A minibinder on the helical face of a bacterial hemerythrin-like protein

The surface this binder covered was all helix: a hydrophobic patch of phenylalanine, valine and leucine, bordered by acidic side chains, an arginine and a histidine. It belonged to a bacterial hemerythrin-like domain-containing protein, and the binder was a 69-residue design with four helices. The structures and binding effects described here, however plausible, were computed and not measured.

Target sequence: MSSRLPDITTQYEWRDCYSVGNAIIDQQHKKMLLLCAESEKCLESAGPESCEKFHDLLNEMAVCAREHFAKEEELLLARHYPMLAEHAEEHERFQTALVDFLFSAVHGELDKTGVFRFLSEWWIHHILVSDLDCKPYLIESSALTEYSSTSDCT

Starting binder: SSEEEERELGMMLRIVERLLKRIPDPRFQRILLRSAAKDPKYREVLKKFYEENPDLDPEIREILEEVLQ

Computed backbone of the complex, before any changes:
Amino acid sequence: MSSRLPDITTQYEWRDCYSVGNAIIDQQHKKMLLLCAESEKCLESAGPESCEKFHDLLNEMAVCAREHFAKEEELLLARHYPMLAEHAEEHERFQTALVDFLFSAVHGELDKTGVFRFLSEWWIHHILVSDLDCKPYLIESSALTEYSSTSDCT
Amino acid sequence: SSEEEERELGMMLRIVERLLKRIPDPRFQRILLRSAAKDPKYREVLKKFYEENPDLDPEIREILEEVLQ
């Protein structure tokens, strides 16, 4: 039995260990987790108002995710991240899946629980696994190396 | 039913129109329109939309031409 990080699928609260050391990216990640948490609240009922709200949250996530992916890819490009193409493909696959969900809801078969599970699992994995690989190229300062500097002590 | 199909087509067009306005990013716009065009019924509606709207943004018209080929 291995010891692992807490079960992320049961909690969408921001934790400091999720930080990639970039305030803009961290804020966008916090926003995505908040959208996941709001989407979860819509799972409790099956009324048309709840389905409409869930769909509105998916629309908002599509907009916010595109903004986040564009900013993240811009930073990684400027820093010469060697796996940028693969990382951008991960973003494109998610964006495509999210748009496909929006259109599938038109058919009157909105599986809110299944869509929510996909979205929350994707964002948690993206933040904790995929962007951890990017972290050296996203971090704004070398906090560990700069901590030993006497200039920070004054 | 035919009425349900027409409602679905109207909802699809509202999604496309809303997101095209909110996200002026050609990479996203291509994803959006390609996803919509996966269903042959929606593909036909997009074709009519393209034909009926010659004043569309040239970038969007170009994407529609690519997707509808």
């Amino acid at each position: 039995m291995s010891s692992r990080l807490p079960d992320i699928t049961t909690q969408y609260e921001w934790r400091d260990c999720y930080s990639v050391g970039n305030a803009i990216i961290d804020q966008q990640h916090k926003k995505m987790l908040l959208l996941c948490a709001e989407s979860e609240k819509c799972l409790e009922s099956a009324g048309p108002e709840s389905c409409e709200k869930f769909h509105d949250l998916l629309n908002e996530m599509a907009v916010c995710a595109r903004e986040h992916f564009a900013k993240e890819e811009e930073l990684l490009l400027a820093r010469h991240y060697p796996m940028l193409a693969e990382h951008a493909e991960e973003h494109e696959r998610f964006q495509t899946a999210l748009v496909d969900f929006l259109f599938s809801a038109v058919h009157g078969e909105l599986d809110k629980t299944g869509v929510f599970r996909f979205l929350s699992e994707w964002w948690i994995h993206h933040i904790l696994v995929s962007d951890l690989d990017c972290k050296p190229y996203l971090i704004e300062s070398s906090a560990l190396t700069e901590y030993s500097s006497t200039s920070d002590c004054t | 039913s035919s009425e349900e199909e027409e409602r679905e087509l109207g909802m699809m067009l509202r999604i496309v129109e809303r997101l095209l306005k909110r996200i002026p990013d050609p990479r996203f716009q291509r994803i959006l329109l390609r996803s919509a065009a996966k269903d042959p019924k929606y593909r036909e509606v997009l074709k009519k939309f393209y034909e009926e709207n010659p004043d569309l943004d040239p970038e969007i018209r170009e994407i529609l031409e690519e997707v509808l080929q």

In the starting model, the binder's first two helices lay over target Val99, Phe103 and Val106, with the loop between them against target Val63 and Arg66. Salt bridges ran around the edge. At each step a script made changes to the template, meaning the best binder so far, and the variant was compared with that template.

Grafting Glu8Asp + Ala36Lys onto the starting template was predicted to loosen its grip greatly, and no reliable pose emerged. Binder Glu8 had rested on target Val106 and hydrogen-bonded to His107, while binder Ala36 had sat against target Phe103. Aspartate may have been too short, or lysine too long and polar for a spot beside the ring. Neither was kept.

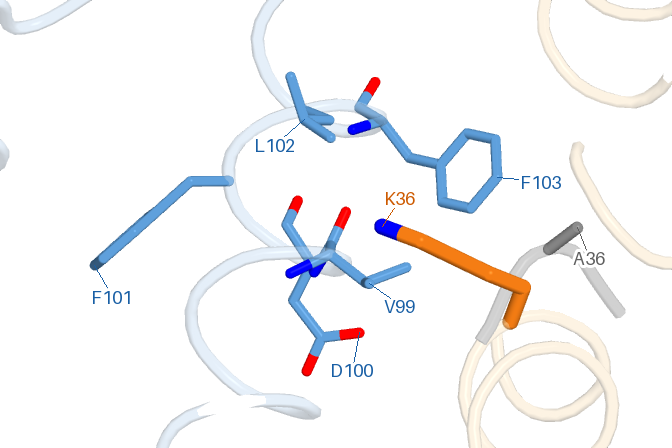
Ala36Lys laid onto the earlier design's pose near target Val99, Asp100 and Phe103, with the old side chain gray, the new one orange and target residues blue. Throughout, dashed lines are the polar contacts of just the one model drawn; the description keeps to bonds found in a majority of the models.

The computed outcome of Glu8Met + Asp25Asn was a large loss of binding, again without a dependable pose. Methionine could not be expected to replace the hydrogen bond to target His107, and asparagine lacked the charge with which binder Asp25 had paired with target Arg66. Either loss could have been responsible.

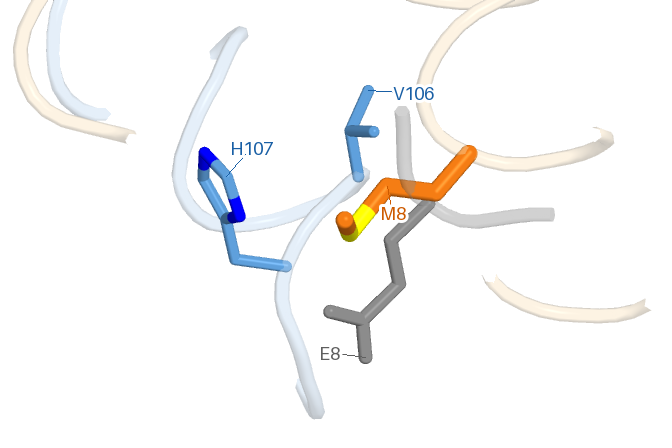
Glu8Met beside target Val106 and His107.

The binder with Arg22Gln + Leu32Ala + Lys38Arg was expected to bind far less avidly than the template, and could not be placed with confidence. Binder Arg22 had bridged to target Glu60 and leaned on Val63, and binder Leu32 had covered part of target Phe103. Losing that charge and that bulk seemed likelier to matter than the conservative change at binder Lys38, the partner of target Asp100.

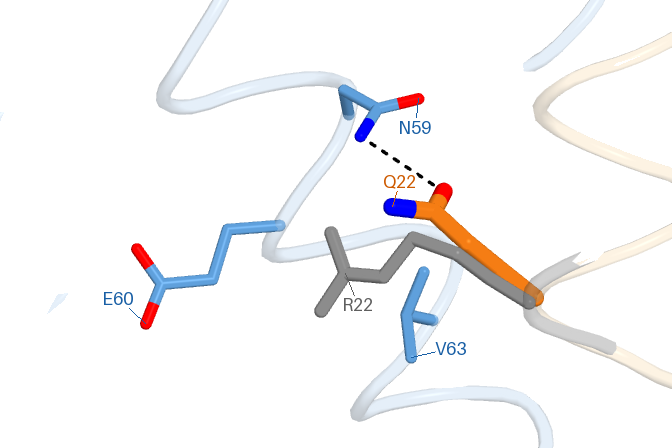
Arg22Gln near target Asn59, Glu60 and Val63.

Leu19Val + Arg22Gly made a much weaker predicted hit, with no settled pose. Binder Leu19 had only grazed target Asn59, Val63 and Leu102. Glycine at 22 removed the side chain that had reached target Glu60, and both new residues favor helix less than the old ones, so the end of the first helix may also have suffered.

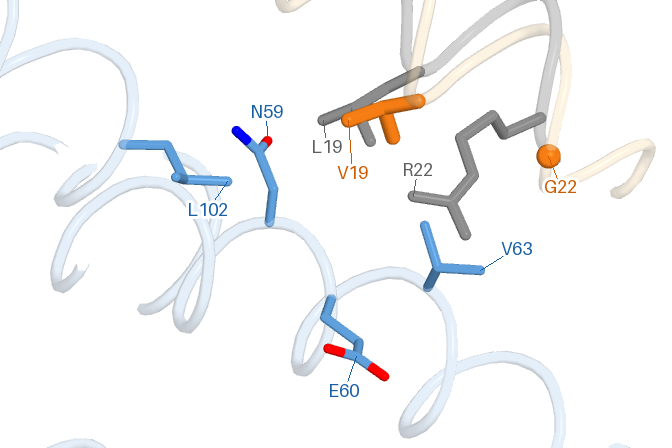
Leu19Val + Arg22Gly near target Asn59, Glu60, Val63 and Leu102.

Putting Met12Leu + Arg22Glu + Ile31Glu into the template sharply loosened its modelled grip and left the pose uncertain. Binder Met12 had touched target Phe103, and leucine at least kept it hydrophobic. The glutamates looked more troublesome: one replaced the positive partner of target Glu60, and the other put a charge where isoleucine had packed against target Glu92, Gln95, Thr96 and Val99. The starting design remained the template.

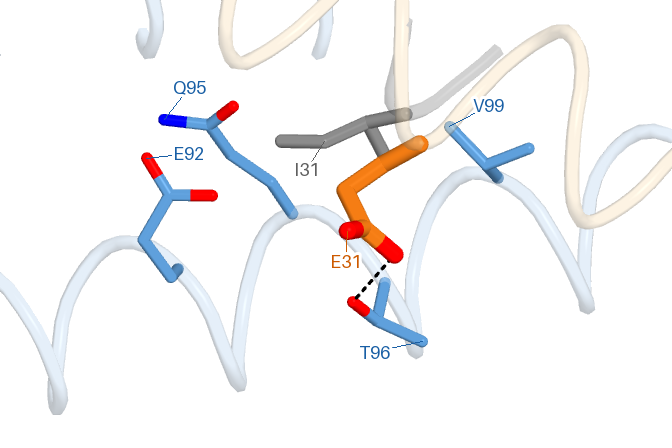
Ile31Glu among target Glu92, Gln95, Thr96 and Val99.

The outcome of Tyr50Lys was a predicted gain in binding, and this variant became the template. Neither tyrosine nor lysine at this position in the binder's third helix made steady contact with the target, so the interface offered no explanation.

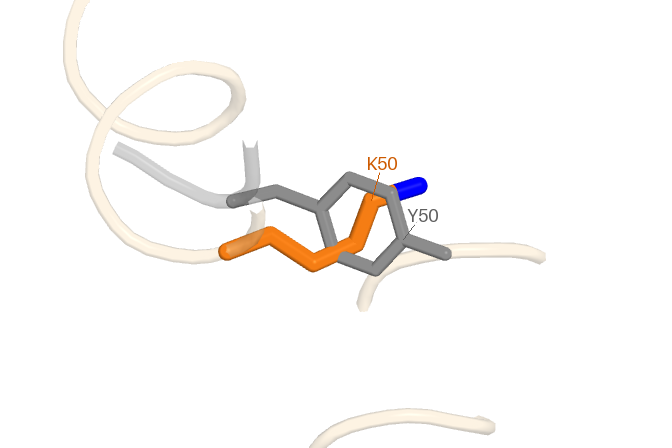
Tyr50Lys, with no target residue close enough to be drawn.

With Arg27Lys + Phe28Tyr, the binder was expected to bind much less avidly than the new template. Binder Lys27 kept the salt bridge to target Glu73 and the awkward proximity to Arg66, and binder Tyr28 still packed on target Arg66, Gln95 and Val99. Binder Ile15 lost touch with target His55. Burying a hydroxyl may have been costly, but the contacts hardly accounted for so large a drop.

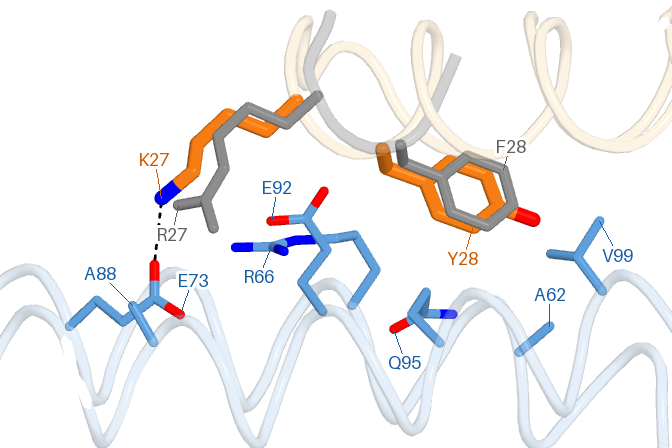
Arg27Lys + Phe28Tyr near target Arg66, Glu73, Gln95 and Val99.

Ser35Arg + Arg43Lys gave a stronger predicted hit, and both were carried forward. Binder Ser35 had hydrogen-bonded to target Asp100 and touched Phe103. Arginine laid its long stem over target Val99 and Phe103 and formed a salt bridge with Asp100, while binder Lys38 lost its own. Binder Ile23 also gained contact with target Ala62. Arginine suits a site where a hydrophobic patch meets an acid, and position 43 made no steady contact, so Arg35 was the likelier contributor, although it was not tested alone.

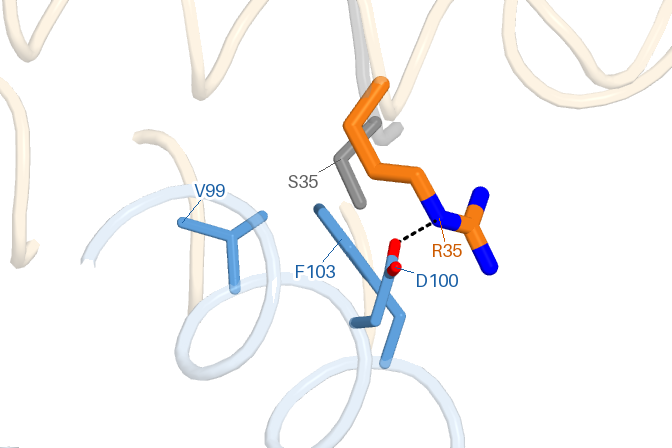
Ser35Arg against target Val99, Asp100 and Phe103.

Grafting on Leu19Gly + Asp39Asn was predicted to weaken the grip severely. Glycine gave up the leucine's glancing contacts with target Asn59, Ala62 and Leu102, and binder Ile23 slipped off target Ala62. Binder position 39, in a loop, had no lasting contact either way. The fall was large for so little lost surface.

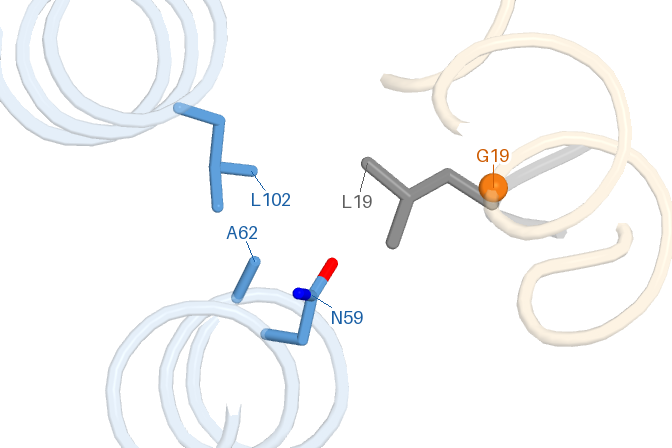
Leu19Gly near target Asn59, Ala62 and Leu102.

The modelled result of Glu17Ile + Leu19Gly + Glu62Lys was a loss of binding. Binder positions 17 and 62 stayed clear of the target. Position 19 again lost its light contacts, and this time binder Val16, a turn earlier in the helix, came away from target Phe103.

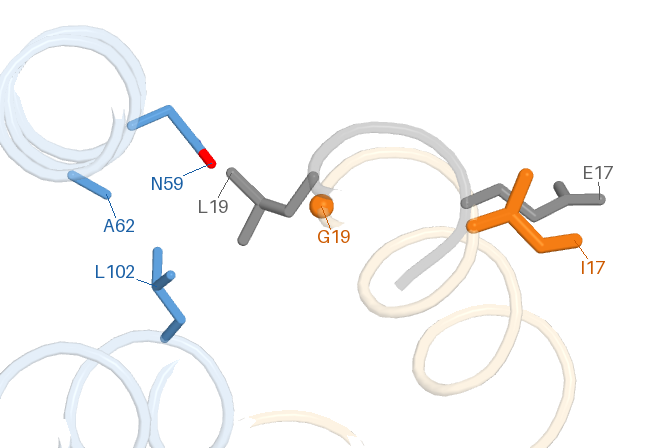
Glu17Ile + Leu19Gly, with target Asn59, Ala62 and Leu102.

The binder with Leu19Gly + Glu59Gln + Glu62Lys was expected to bind less avidly than the template. The latter two changes lay in the binder's fourth helix, off the interface. Binder Tyr42 picked up target Phe103, but binder Val16 lost it, and binder Ile23 lost target Ala62.

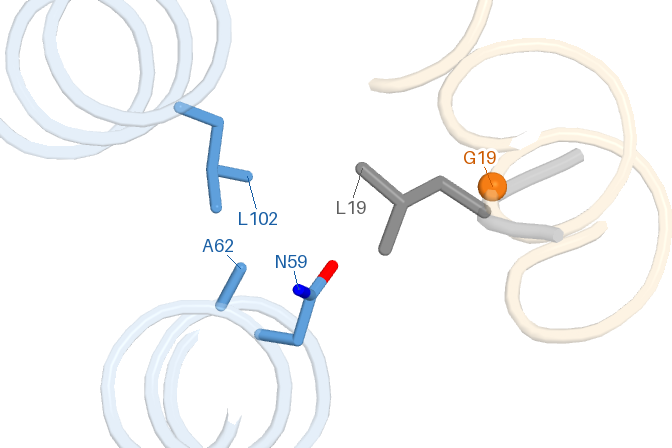
Leu19Gly facing target Asn59, Ala62 and Leu102.

Glu4Arg + Leu19Gly + Phe49Trp was a weaker hit in the prediction. Binder Arg4 made a new hydrogen bond to the backbone of target His107, and binder position 49 remained out of contact. Whatever that bond was worth, it did not rescue a variant in which binder Val16 had once more left target Phe103.

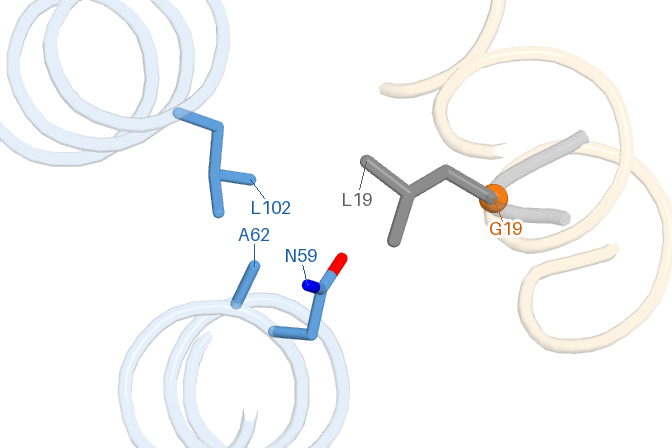
Leu19Gly beside target Asn59, Ala62 and Leu102.

Introducing Glu8Ser + Met12Ile + Ala36Val loosened the computed grip considerably. Binder Ser8 scarcely reached target Val106, on which the glutamate had packed. Binder Ile12 touched target Phe103 and Val106, binder Val36 stayed on Phe103, and binder Tyr42 gained packing on target His107, but binder Val16 lost Phe103. Two beta-branched side chains may have fitted poorly around the ring, though their effect could not be separated from the serine's.

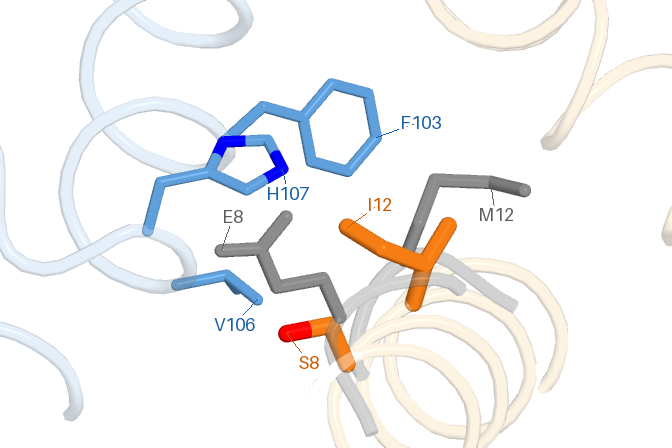
Glu8Ser + Met12Ile near target Phe103, Val106 and His107.

The outcome of Lys47Arg was no real change in predicted binding, and the template stayed as it was. This was unsurprising for an exchange of positive side chains at a binder position with no steady target contact.

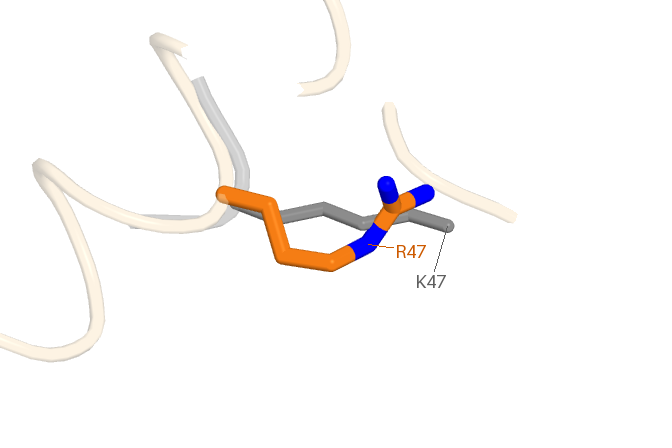
Lys47Arg, with no target residue near enough to show.

The binder with Lys47Arg + Glu59Gln + Ile60Val was expected to bind more avidly, and it became the template. None of these binder residues engaged the target before or after. Since Lys47Arg had been neutral alone, the two changes in the fourth helix, or the combination, presumably mattered, for reasons the contacts did not reveal.

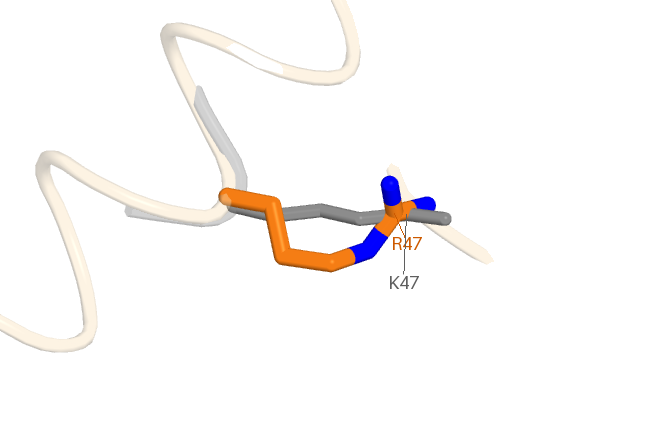
Lys47Arg, with no target residue within drawing range.

Leu19Gly by itself gave a weaker predicted hit than the template. Besides the faint contacts at position 19, binder Val16 lost target Phe103 and binder Leu32 lost target Val99. This step isolated the change shared by several earlier variants. The leucine probably helped hold its neighbors in place, whereas glycine left a gap and a more flexible helix.

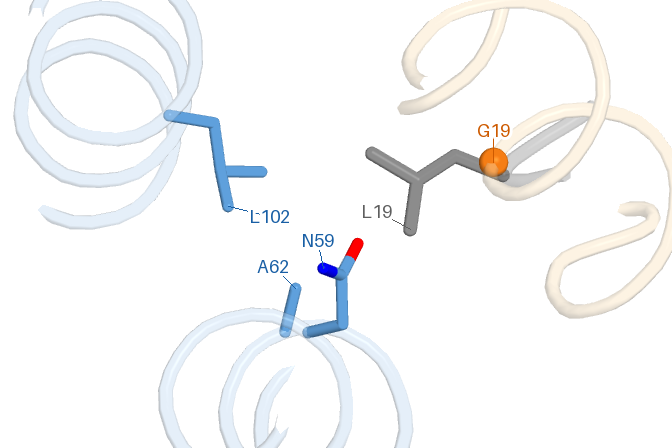
Leu19Gly alone, opposite target Asn59, Ala62 and Leu102.

Grafting Ile15Met + Asp39Asn + Glu62Lys onto the template improved its predicted grip, and all three were kept. Binder Ile15 had packed on target His55, Leu102 and Phe103; methionine exchanged His55 for Val106, lying along the hydrophobic patch. Binder Tyr42 traded its hydrogen bond to target His107 for packing on Phe103, and binder Arg18 let go of target Asp56 and Asn59. The flexible methionine was a plausible source of the gain, but the other two changes, although out of contact, could have contributed.

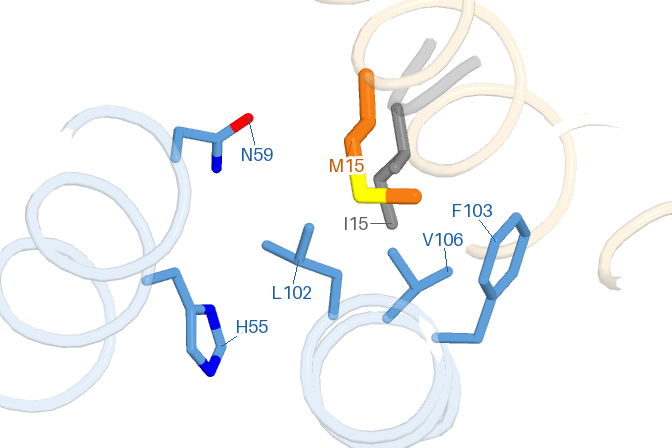
Ile15Met among target His55, Leu102, Phe103 and Val106.

The computed outcome of Met15Ile + Ile23Phe + Ile31Val was a heavy loss of binding, with no trustworthy pose. Isoleucine at 15 had served in earlier templates, which pointed toward the other changes. Phenylalanine may have been too bulky where binder Ile23 had nestled against target Ala62, Val63 and Arg66, and valine offered less to target Gln95, Thr96 and Val99.

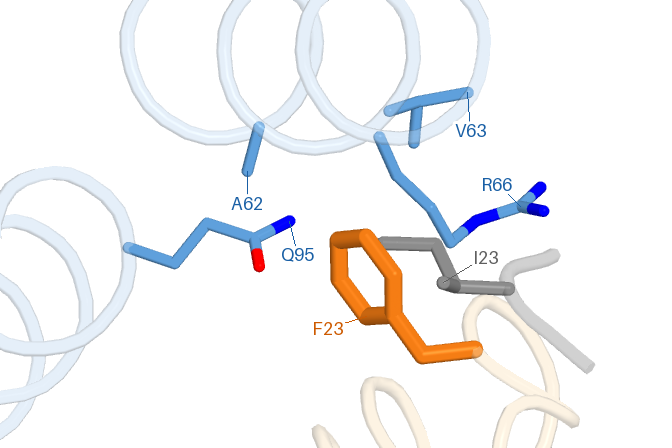
Ile23Phe near target Ala62, Val63, Arg66 and Gln95.

With Met11Leu + Met15Lys, the binder was expected to bind far less avidly than the template. Binder Leu11 only brushed target Val106, where methionine had packed. Binder Lys15 kept target Leu102 and Val106 but lost Phe103, and brought a charge to a hydrophobic surface. Binder Tyr42 regained its hydrogen bond to target His107, evidently without making up the difference.

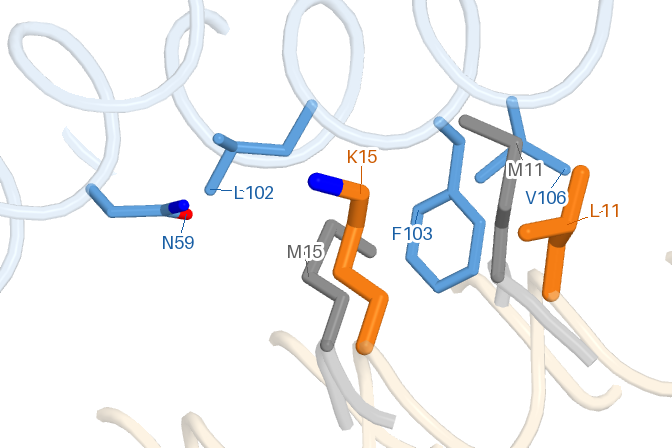
Met11Leu + Met15Lys near target Leu102, Phe103 and Val106.

The best design overall was therefore the template carrying Ile15Met + Ser35Arg + Asp39Asn + Arg43Lys + Lys47Arg + Tyr50Lys + Glu59Gln + Ile60Val + Glu62Lys. It was predicted to bind far better than the start, with a confidently modelled interface.

Final binder: SSEEEERELGMMLRMVERLLKRIPDPRFQRILLRRAAKNPKYKEVLRKFKEENPDLDPQVRKILEEVLQ

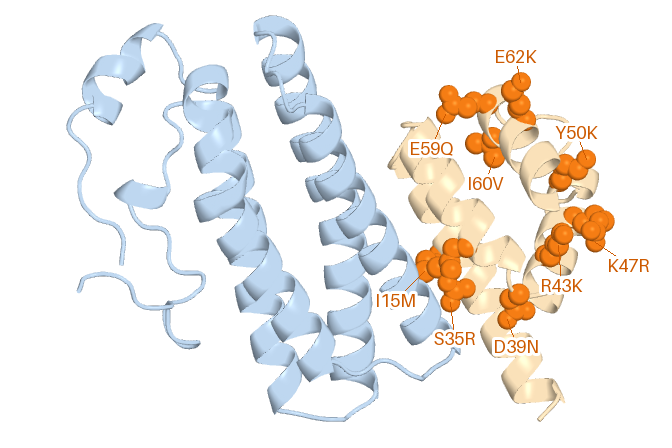
The whole final complex, with the target pale blue, the binder pale orange and the side chains that differ from the start as orange spheres.

The predictions favored close hydrophobic cover of target Phe103 and its neighbors Val99, Leu102 and Val106. On the binder this came from methionines at 11, 12 and 15, with Val16, Phe28, Ile31, Leu32, a small Ala36 and Tyr42. Ile23 fitted against target Ala62 and Val63, and Leu19 appeared to support the arrangement. Around the rim they favored complementary polar partners: binder Arg22 for target Glu60, Asp25 for target Arg66, Arg27 for target Glu73, Arg35 for target Asp100, and Glu8 for target His107. Some gains arose away from the interface and remained unexplained.

The clearest thing to avoid was glycine at binder position 19. The predictions also disfavored variants that put charge at 15, 31 or 36, enlarged 23 or 28, shortened 31 or 32, or replaced Glu8, Arg22 or Asp25, although each of those changes was tried only in combination with others.